# Reading a sigma factor's surface through a minibinder

A single tryptophan marks this site, a broad, flat aromatic side chain on a surface that also offers acids and a cluster of greasy residues. The target is the RNA polymerase sigma-70 region 2 domain-containing protein from Sphingobacteriia; in bacteria, this region of sigma factors helps RNA polymerase recognize and open promoters. The binder is a 92-residue helical minibinder. All structures and binding outcomes here are computed, judged from how a structure prediction model rated each interface, and none is measured.

Target sequence: MKEFEKYTDGEVIQKVVKGETKLFEIIIRRYNPFLYKIGRSYNYKHEDTQDLMQDTFIDVFIGLPKFENRSTLKTWIIKIMLNNCYKMQQKWSAKV

Starting binder: MSEKELEKLAKKIAKEAKKEAEKEKEEWKKDPELAIESIKKYAPNADGNPEEVEEHYKERFEIHILKLLAKRGFSFFEALEILKIVKKLQKR

Predicted structure:
């Protein structure tokens, strides 16, 4: 069984917030494919999509202690990614 | 990268991130709704009381550090290690 299959999102959140920060890699591996598809759907290049994904995981990591479990972790991460994509789209529009 | 090189980079990144965080702080003093909007990105049900805003300023500094390091090509966990160095330097 692969390591990331052992833990639910809730278990990983609890451990990361308590200081087991390396386990955040599980969240990254779990949600990378979804975030990549979102960036590509905005027609961002591979490199820009990768930057947005990294920005998103930074935002998620720092904000993780404030995650309220009112939605799934997946939904919460996706909303942050969409916000980041929207902001970058606004920067592109301002330069037209 | 040597320990000396990492410390020098950490000081440079901390200085840049502090400038960005201070700009945000001044902007939020002029328009407090921007601070609340920023908090609600992570915690939609937050009311933006002064304690939450103060904690959020500290978080913005760390976010700026990590994002600046990401732009320099550091991996997520490499950036976290450099952030630890920054935090040690700030406590001196």
């Amino acid at each position: 069984m692969k390591e990331f299959e052992k833990y639910t999102d809730g278990e990983v959140i609890q451990k990361v917030v308590k200081g087991e920060t390396k386990l955040f890699e599980i969240i990254i591996r779990r949600y990378n494919p979804f975030l990549y598809k979102i960036g590509r759907s905005y027609n961002y290049k591979h490199e820009d999509t990768q930057d947005l994904m990294q920005d998103t995981f930074i935002d998620v990591f720092i904000g993780l202690p404030k995650f309220e479990n009112r939605s799934t972790l997946k939904t919460w991460i996706i909303k942050i990614m969409l916000n980041n994509c929207y902001k970058m789209q606004q920067k592109w529009s301002a330069k037209v | 990268m040597s320990e000396k090189e990492l410390e020098k980079l950490a000081k440079k990144i901390a200085k840049e991130a502090k400038k960005e965080a201070e700009k945000e702080k001044e902007e939020w003093k002029k328009d407090p709704e921007l601070a609340i909007e920023s908090i609600k990105k992570y915690a939609p049900n937050a009311d933006g009381n002064p304690e939450e805003v103060e904690e959020h300023y500290k978080e913005r500094f760390e976010i700026h550090i990590l994002k600046l390091l990401a732009k320099r090509g550091f991996s997520f966990f490499e950036a976290l290690e450099i952030l630890k160095i920054v935090k040690k330097l700030q406590k001196r």

The tryptophan is the target's W76. Near it lie D59, I80, N83 and N84, which face helix 2 of the binder. D51, Q54 and D55 border helix 3, and F24, I28, F57, I58 and F61 form the greasy cluster met mainly by helix 4. A loop carrying K66, E68 and R70 closes the site. Each mutant below is compared with the reference, meaning the best design so far.

## The greasy cluster and its acidic edge

The first mutant is K67E plus F77Y. In the starting binder, K67 forms a salt bridge with the target's D59 and packs against D55 and I58, while F77 sits against E25 and I28. Binding after K67E plus F77Y is predicted to be far worse than that of the reference, which stays in place. The model finds no reliable pose, so there are no new contacts to read. An acid at 67 would probably be repelled by D55 and D59.

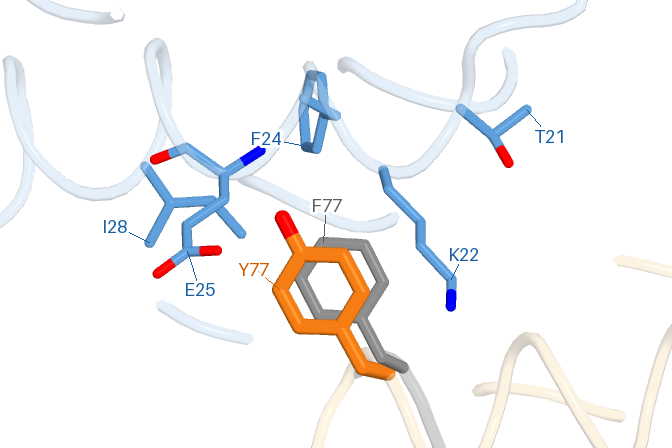
Close-up of F77Y near target residues T21, K22, F24, E25 and I28, with the old side chain gray, the new one orange and the target blue. Dashes in these pictures mark polar contacts in a single prediction; a bond that most other predictions lack is treated as absent in the text.

Next come L66Y and F76Y. L66 packs on the target's I58 and I62, and F76 reaches F24, I28, I58 and F61. Swapping in this pair is predicted to leave the binder much weaker, and neither swap is kept. Again no dependable pose emerges. One likely reason is that both swaps bring a polar hydroxyl to a nonpolar surface.

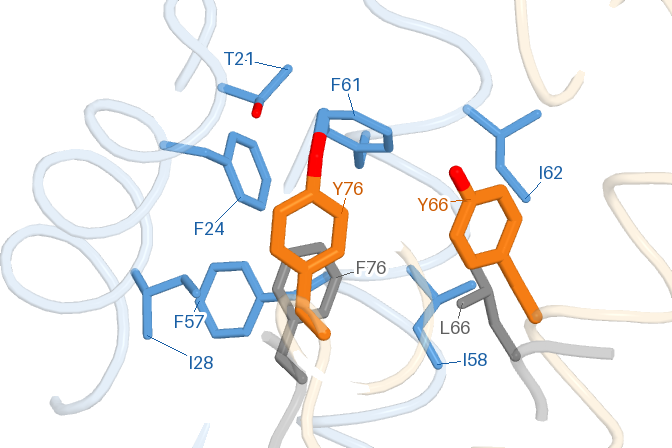
Close-up of F76Y and L66Y with target residues T21, F24, I28, F57, I58, F61 and I62.

## Helix 2 beside D59

Y42K plus A70Q turns to helix 2 and the far end of helix 3. Y42 packs on and hydrogen-bonds to the target's D59, and its backbone hydrogen-bonds to W76; A70 touches Q54. Y42K plus A70Q: a worse binder, by prediction, so the reference holds. K42 does form a salt bridge with D59, but neighboring K41 loses its own, along with its hydrogen bond to N84. Q70 now packs on I58 instead of Q54. Perhaps two lysines side by side compete for one acid.

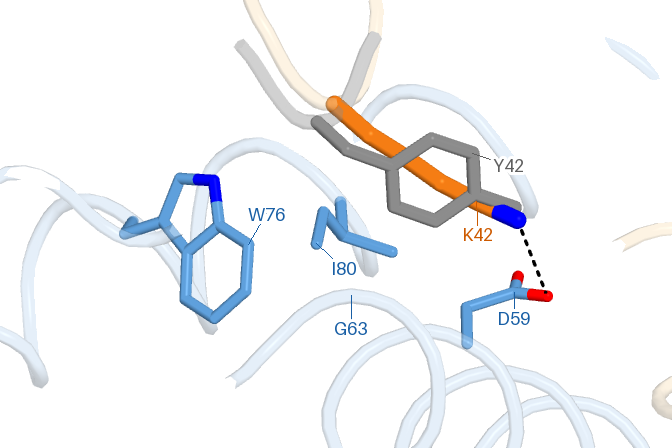
Close-up of Y42K with target residues D59, G63, W76 and I80.

K41N plus L66F follows. K41 pairs with D59, packs on N83 and hydrogen-bonds to N84, despite the like charge of K87 nearby; L66 covers I58 and I62. This mutant is expected to fall short of the reference, and it is set aside. F66 keeps both isoleucines and adds F61, but N41 manages only a hydrogen bond to N83, and K67 also loses its salt bridge with D59. The uncharged asparagine cannot replace K41's ionic pairing, which probably matters here.

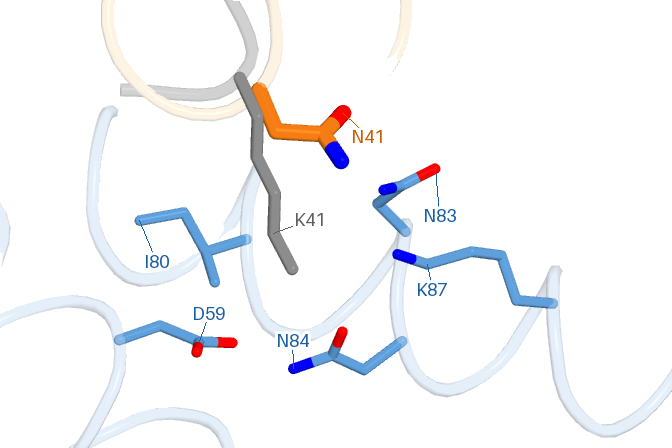
Close-up of K41N with target residues D59, I80, N83, N84 and K87.

## Helix 4 and the residues around it

F74R and L80E are made together. F74 lies in the loop before helix 4, where its backbone hydrogen-bonds to the target's Q54, and L80 packs on F61. The pair leaves the binder's predicted hold on the target much looser than the reference's, and the reference is unchanged. No trustworthy pose is available. A charged glutamate is likely a poor partner for the aromatic F61.

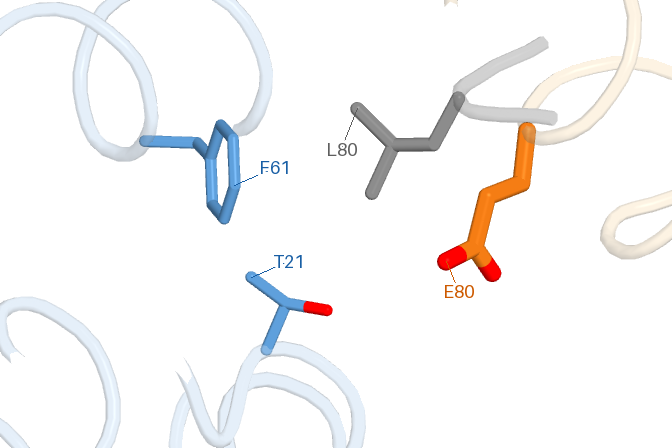
Close-up of L80E, laid onto the earlier design's pose, with target residues T21 and F61.

The next mutant joins E59S to F76I. E59 forms a salt bridge with the target's K66 and also packs on I62; F76 sits among F24, I28, I58 and F61. The interface is predicted to be less stable than before, so both original residues remain. S59 only grazes I62, and I76 keeps F24 and I58 but loses I28 and F61. Both new side chains are smaller, which may explain the thinner contact.

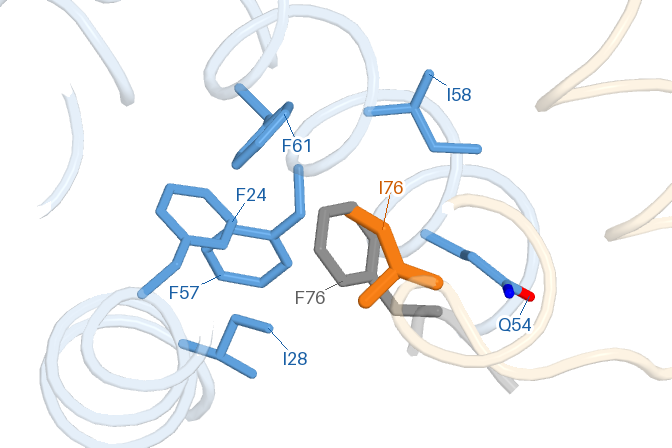
Close-up of F76I with target residues F24, I28, Q54, F57, I58 and F61.

Y42S plus F77Q removes an aromatic ring from helix 2 and another from helix 4. Y42 engages D59 and W76 as before, and F77 packs on E25 and I28. Binding of this mutant is predicted to be worse than that of the reference, which carries on. S42 just brushes K66 and W76, Q77 packs on K22 alone, and K41 loses its ties to D59 and N84. Polar glutamine is probably a weak match for nonpolar I28.

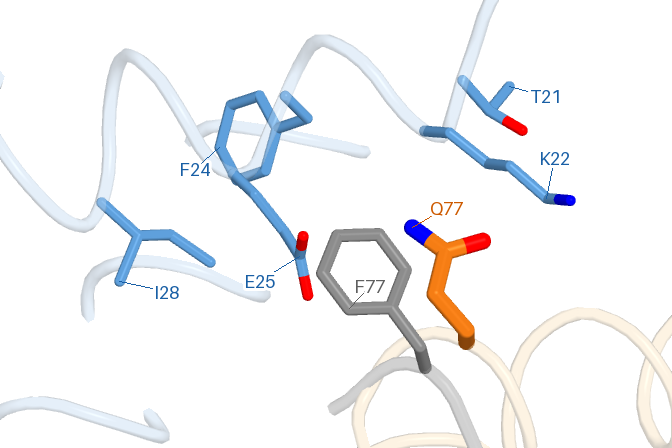
Close-up of F77Q with target residues T21, K22, F24, E25 and I28.

With Y42F plus F76N, the tyrosine that hydrogen-bonds to D59 loses its hydroxyl, and the phenylalanine in the F24, I28, I58 and F61 cluster becomes an amide. These swaps are predicted to leave a much weaker binder, and neither is adopted. The pose is too uncertain to interpret. Asparagine's polarity is plausibly out of place in that cluster.

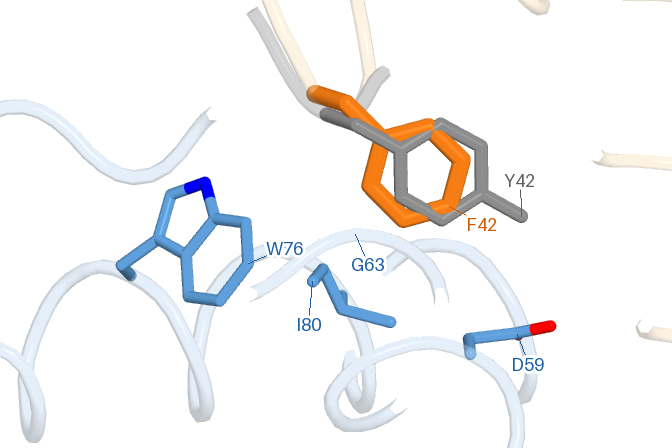
Close-up of Y42F with target residues D59, G63, W76 and I80.

## The loop facing K66 and E68

A43R plus S75G changes two binder loops. A43 makes only slight contact with the target's K66 and E68, and S75 only slight contact with Q54. A43R plus S75G: a better binder, the model predicts, and the pair becomes the new reference. R43 packs on both K66 and E68, while G75 still just grazes Q54. The longer arginine offers more surface and a charge opposite to E68's, which may outweigh its repulsion from K66, though the two swaps are not separated.

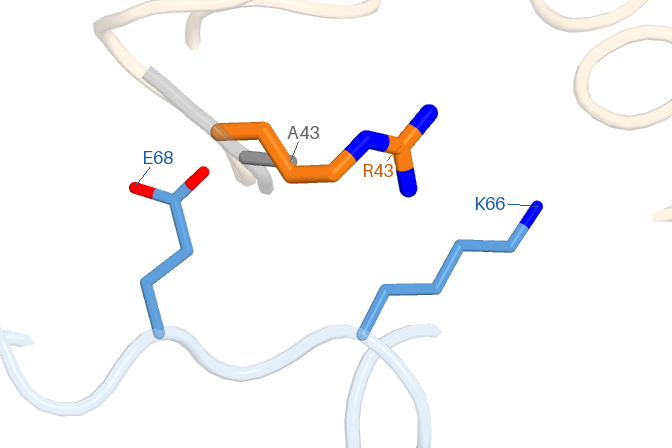
Close-up of A43R with target residues K66 and E68.

K41Y and N45Y now join that background. K41 still pairs with D59, hydrogen-bonds to N84 and packs on I80 and N83; N45 lightly touches R70. The mutant is expected to fall short of the reference, so it goes no further. Y45 packs on R70, and the backbone at Y41 hydrogen-bonds to W76, but the links to D59 and N84 are gone. Tyrosine has no positive charge to offer D59, a likely cost.

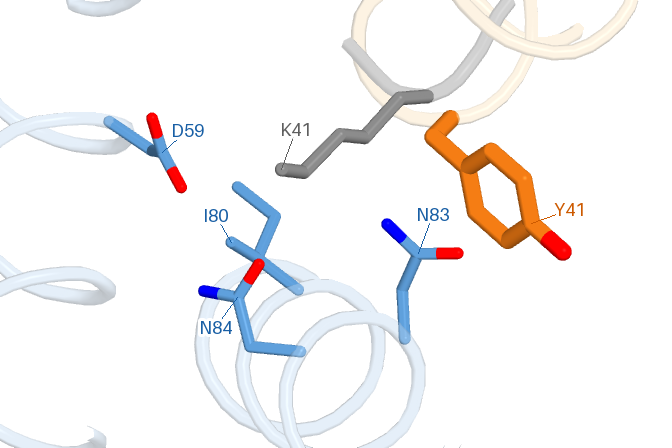
Close-up of K41Y with target residues D59, I80, N83 and N84.

## Helix 3 at K66, helix 4 at the cluster

E59D plus F76W shortens an acid and enlarges an aromatic. E59 bridges to K66 and packs on it and I62; F76 now touches F57 as well as F24, I28, I58 and F61. Together the swaps leave the predicted hold on the target far looser, and the reference stands. Yet D59 of the binder keeps the salt bridge, and W76 of the binder loses only F57. The contacts do not account for so large a drop, though tryptophan's extra bulk may strain the fit.

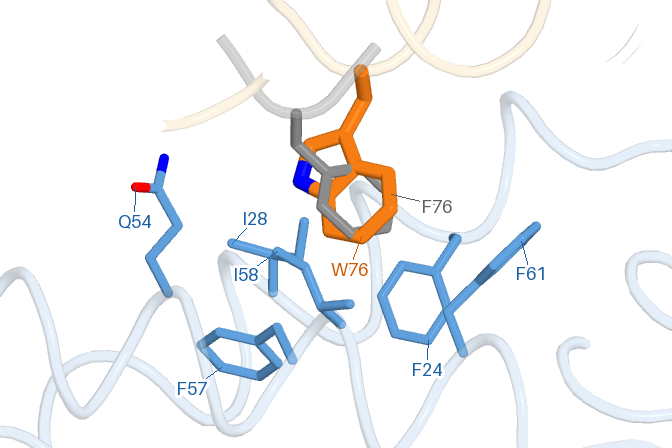
Close-up of F76W with target residues F24, I28, Q54, F57, I58 and F61.

E59Y plus F76N acts on the same two positions, replacing the salt bridge to K66 and the phenylalanine in the cluster. The interface is predicted to be much less stable, and the mutant is dropped. No convincing pose exists to show what the new residues touch. A polar asparagine among nonpolar neighbors is again a plausible liability.

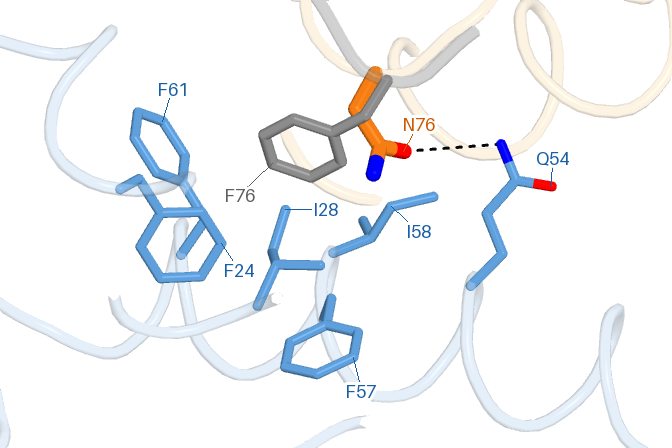
Close-up of F76N with target residues F24, I28, Q54, F57, I58 and F61.

Y42D plus R43N alters adjacent residues. Y42 hydrogen-bonds to D59 and packs on D59, W76 and I80; R43 packs on K66 and E68. Binding after the two swaps is predicted to be worse than that of the reference, which keeps both residues. D42 barely meets K66 and W76, N43 barely meets E68, and K41 loses D59 and N84. An aspartate near the target's own D59 probably adds repulsion.

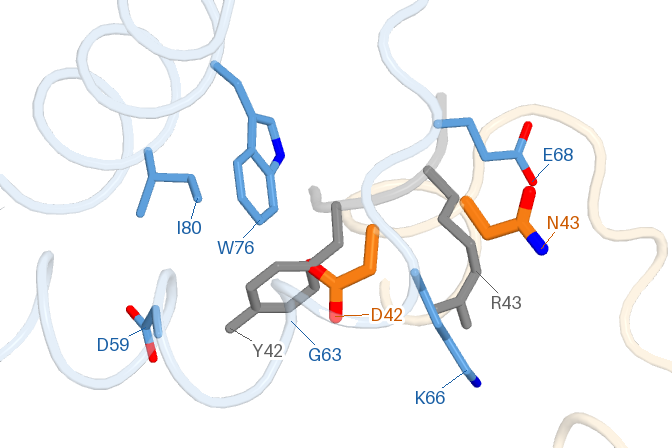
Close-up of Y42D and R43N with target residues D59, G63, K66, E68, W76 and I80.

R43A plus F77M returns position 43 to alanine and gives helix 4 a flexible side chain in place of a ring. F77 here packs on K22, F24, E25 and I28. The swaps are predicted to leave a weaker binder, and the reference remains. A43 has no steady contact, M77 keeps only K22, and K67 loses its salt bridge with D59, despite small gains elsewhere. Less contact at both sites is the likely reason.

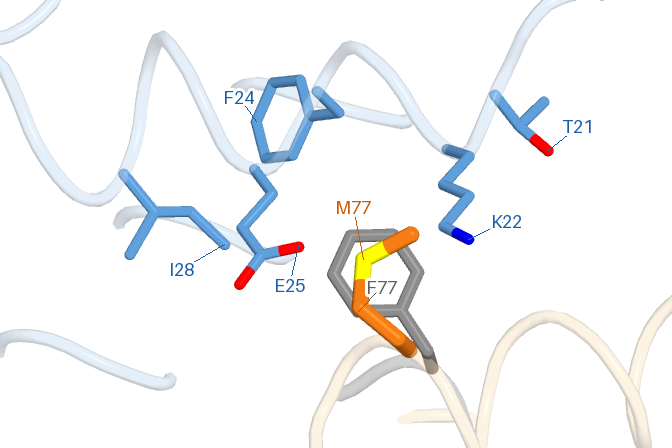
Close-up of F77M with target residues T21, K22, F24, E25 and I28.

E59Q plus A70K changes two positions on helix 3. E59 has its salt bridge to K66, and A70 packs on Q54. E59Q plus A70K: a better binder, by prediction, and both swaps enter the reference. Q59 still packs on I62 and K66 and now hydrogen-bonds to K66. K70 forms salt bridges with D51 and D55, although Y42 loses its hydrogen bond to D59. The new lysine's charge complements those acids and may drive the gain, but the pair is untested apart.

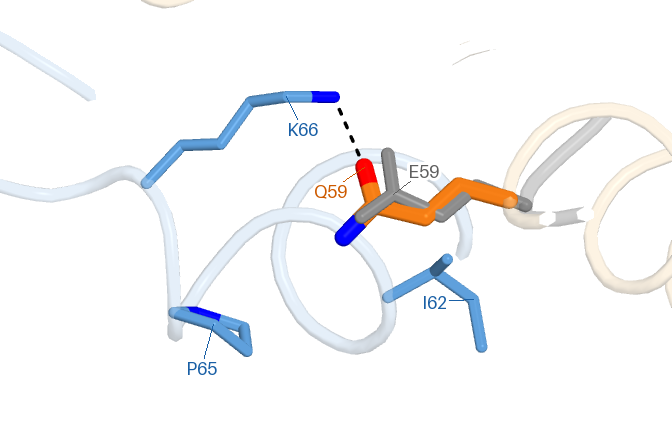
Close-up of E59Q with target residues I62, P65 and K66.

## K67 among D55, I58 and D59

K67A plus L80V trims two side chains. K67 pairs with D59 and packs on D55 and I58; L80 packs on F61. The mutant is expected to roughly equal the reference, so neither swap is carried forward. A67 barely touches I58, while V80 packs on T21 and F61. Y42 regains its hydrogen bond to D59, and K84 gains one to T21. These additions may offset the lost salt bridge.

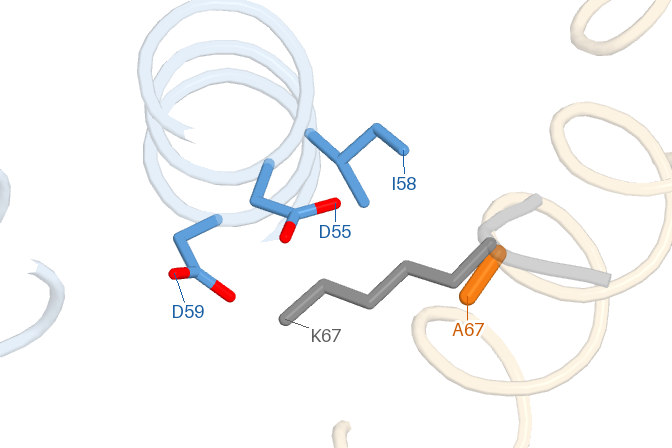
Close-up of K67A with target residues D55, I58 and D59.

E52D plus K67A repeats the alanine with a different partner. E52 has no steady target contact, and K67 has the same role as before. This mutant's predicted hold on the target is looser than the reference's, and the reference is retained. D52 still touches nothing steadily, A67 barely meets I58, and Y42 again regains D59. The missing lysine charge is a plausible cost, although the earlier alanine mutant, with L80V, held level.

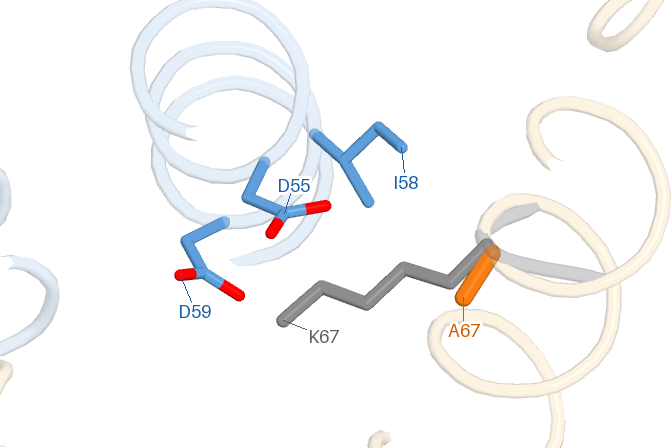
Close-up of K67A, here made alongside E52D, with target residues D55, I58 and D59.

## From K22 and E25 to W76

F77W plus L83Q works along helix 4. F77 packs on K22, E25 and I28, and L83 lightly touches I62. The interface is predicted to be less stable, and the mutant is left behind. W77 actually picks up T21, F24 and a hydrogen bond to E25, losing only I28, while Q83 touches I62 as lightly as leucine did. The contacts do not explain the decline; the larger ring may simply fit poorly.

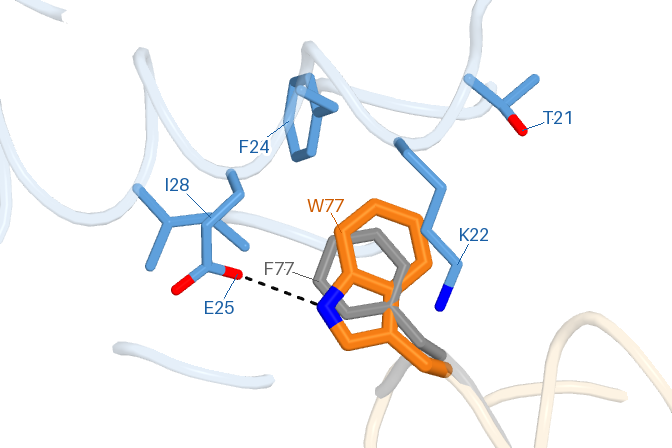
Close-up of F77W with target residues T21, K22, F24, E25 and I28.

Y42L plus E62Q pairs a helix 2 swap with one on helix 3. Y42 packs on D59, G63, K66, W76 and I80, with its backbone hydrogen-bonded to W76; E62 packs on I62. Binding after these swaps is predicted to be better than that of the reference, and both are adopted. L42 keeps D59, I80 and the backbone bond, and Q62 stays on I62. N45 gains E68 and R70, but R43 loses its contacts with E68. Leucine is a natural partner for I80, yet the mixed contact changes leave the cause open.

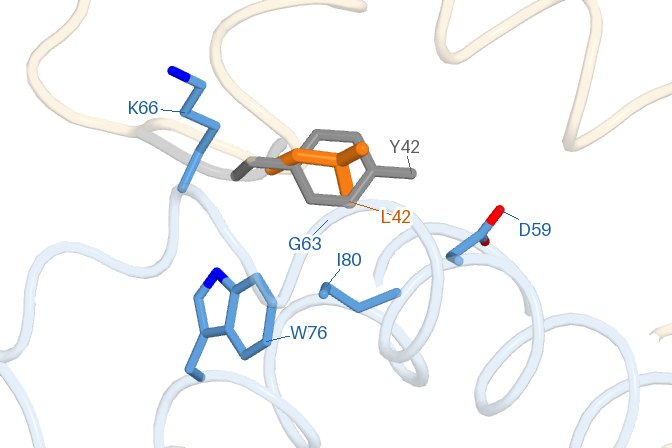
Close-up of Y42L with target residues D59, G63, K66, W76 and I80.

## What this target wants from a binder

The overall best design is the starting binder with Y42L, A43R, E59Q, E62Q, A70K and S75G, and it is predicted to bind far better than the start.

Final design: MSEKELEKLAKKIAKEAKKEAEKEKEEWKKDPELAIESIKKLRPNADGNPEEVEEHYKQRFQIHILKLLKKRGFGFFEALEILKIVKKLQKR

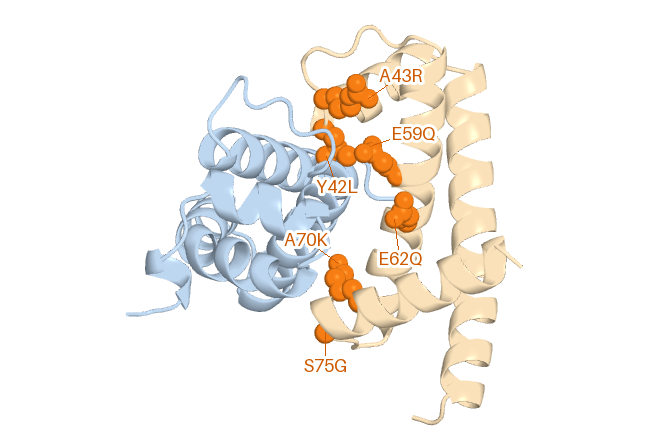
The whole final complex, target pale blue and binder pale orange, with side chains that differ from the start shown as orange spheres.

The predictions favor a greasy center with positive charge around it. Position 76 wants phenylalanine against F24, I28, F57, I58 and F61: tyrosine, isoleucine, tryptophan and asparagine all coincide with losses, though always beside a second swap. Position 77 also favors phenylalanine over tyrosine, glutamine, methionine or tryptophan, with the same caveat. Leucine suits 66 and 80, where valine at 80 is tolerated in one pairing, and a charge at 80 is best avoided.

The acids want lysines. K41 serves D59 and N84, and both of its replacements accompany weaker predicted binding. K70 reaches D51 and D55. K67 pairs with D59, but its value is less certain, since alanine there gives one level result and one loss; glutamate is a poor prospect.

At 42, leucine is the only replacement in a predicted improvement, while lysine, serine, phenylalanine and aspartate all appear in losses. At 59, glutamine fares better than serine, aspartate or tyrosine, again only in combinations. Arginine at 43 arrives with a gain, but its contacts fade in the final model, so its contribution remains open, as do those of G75 and Q62.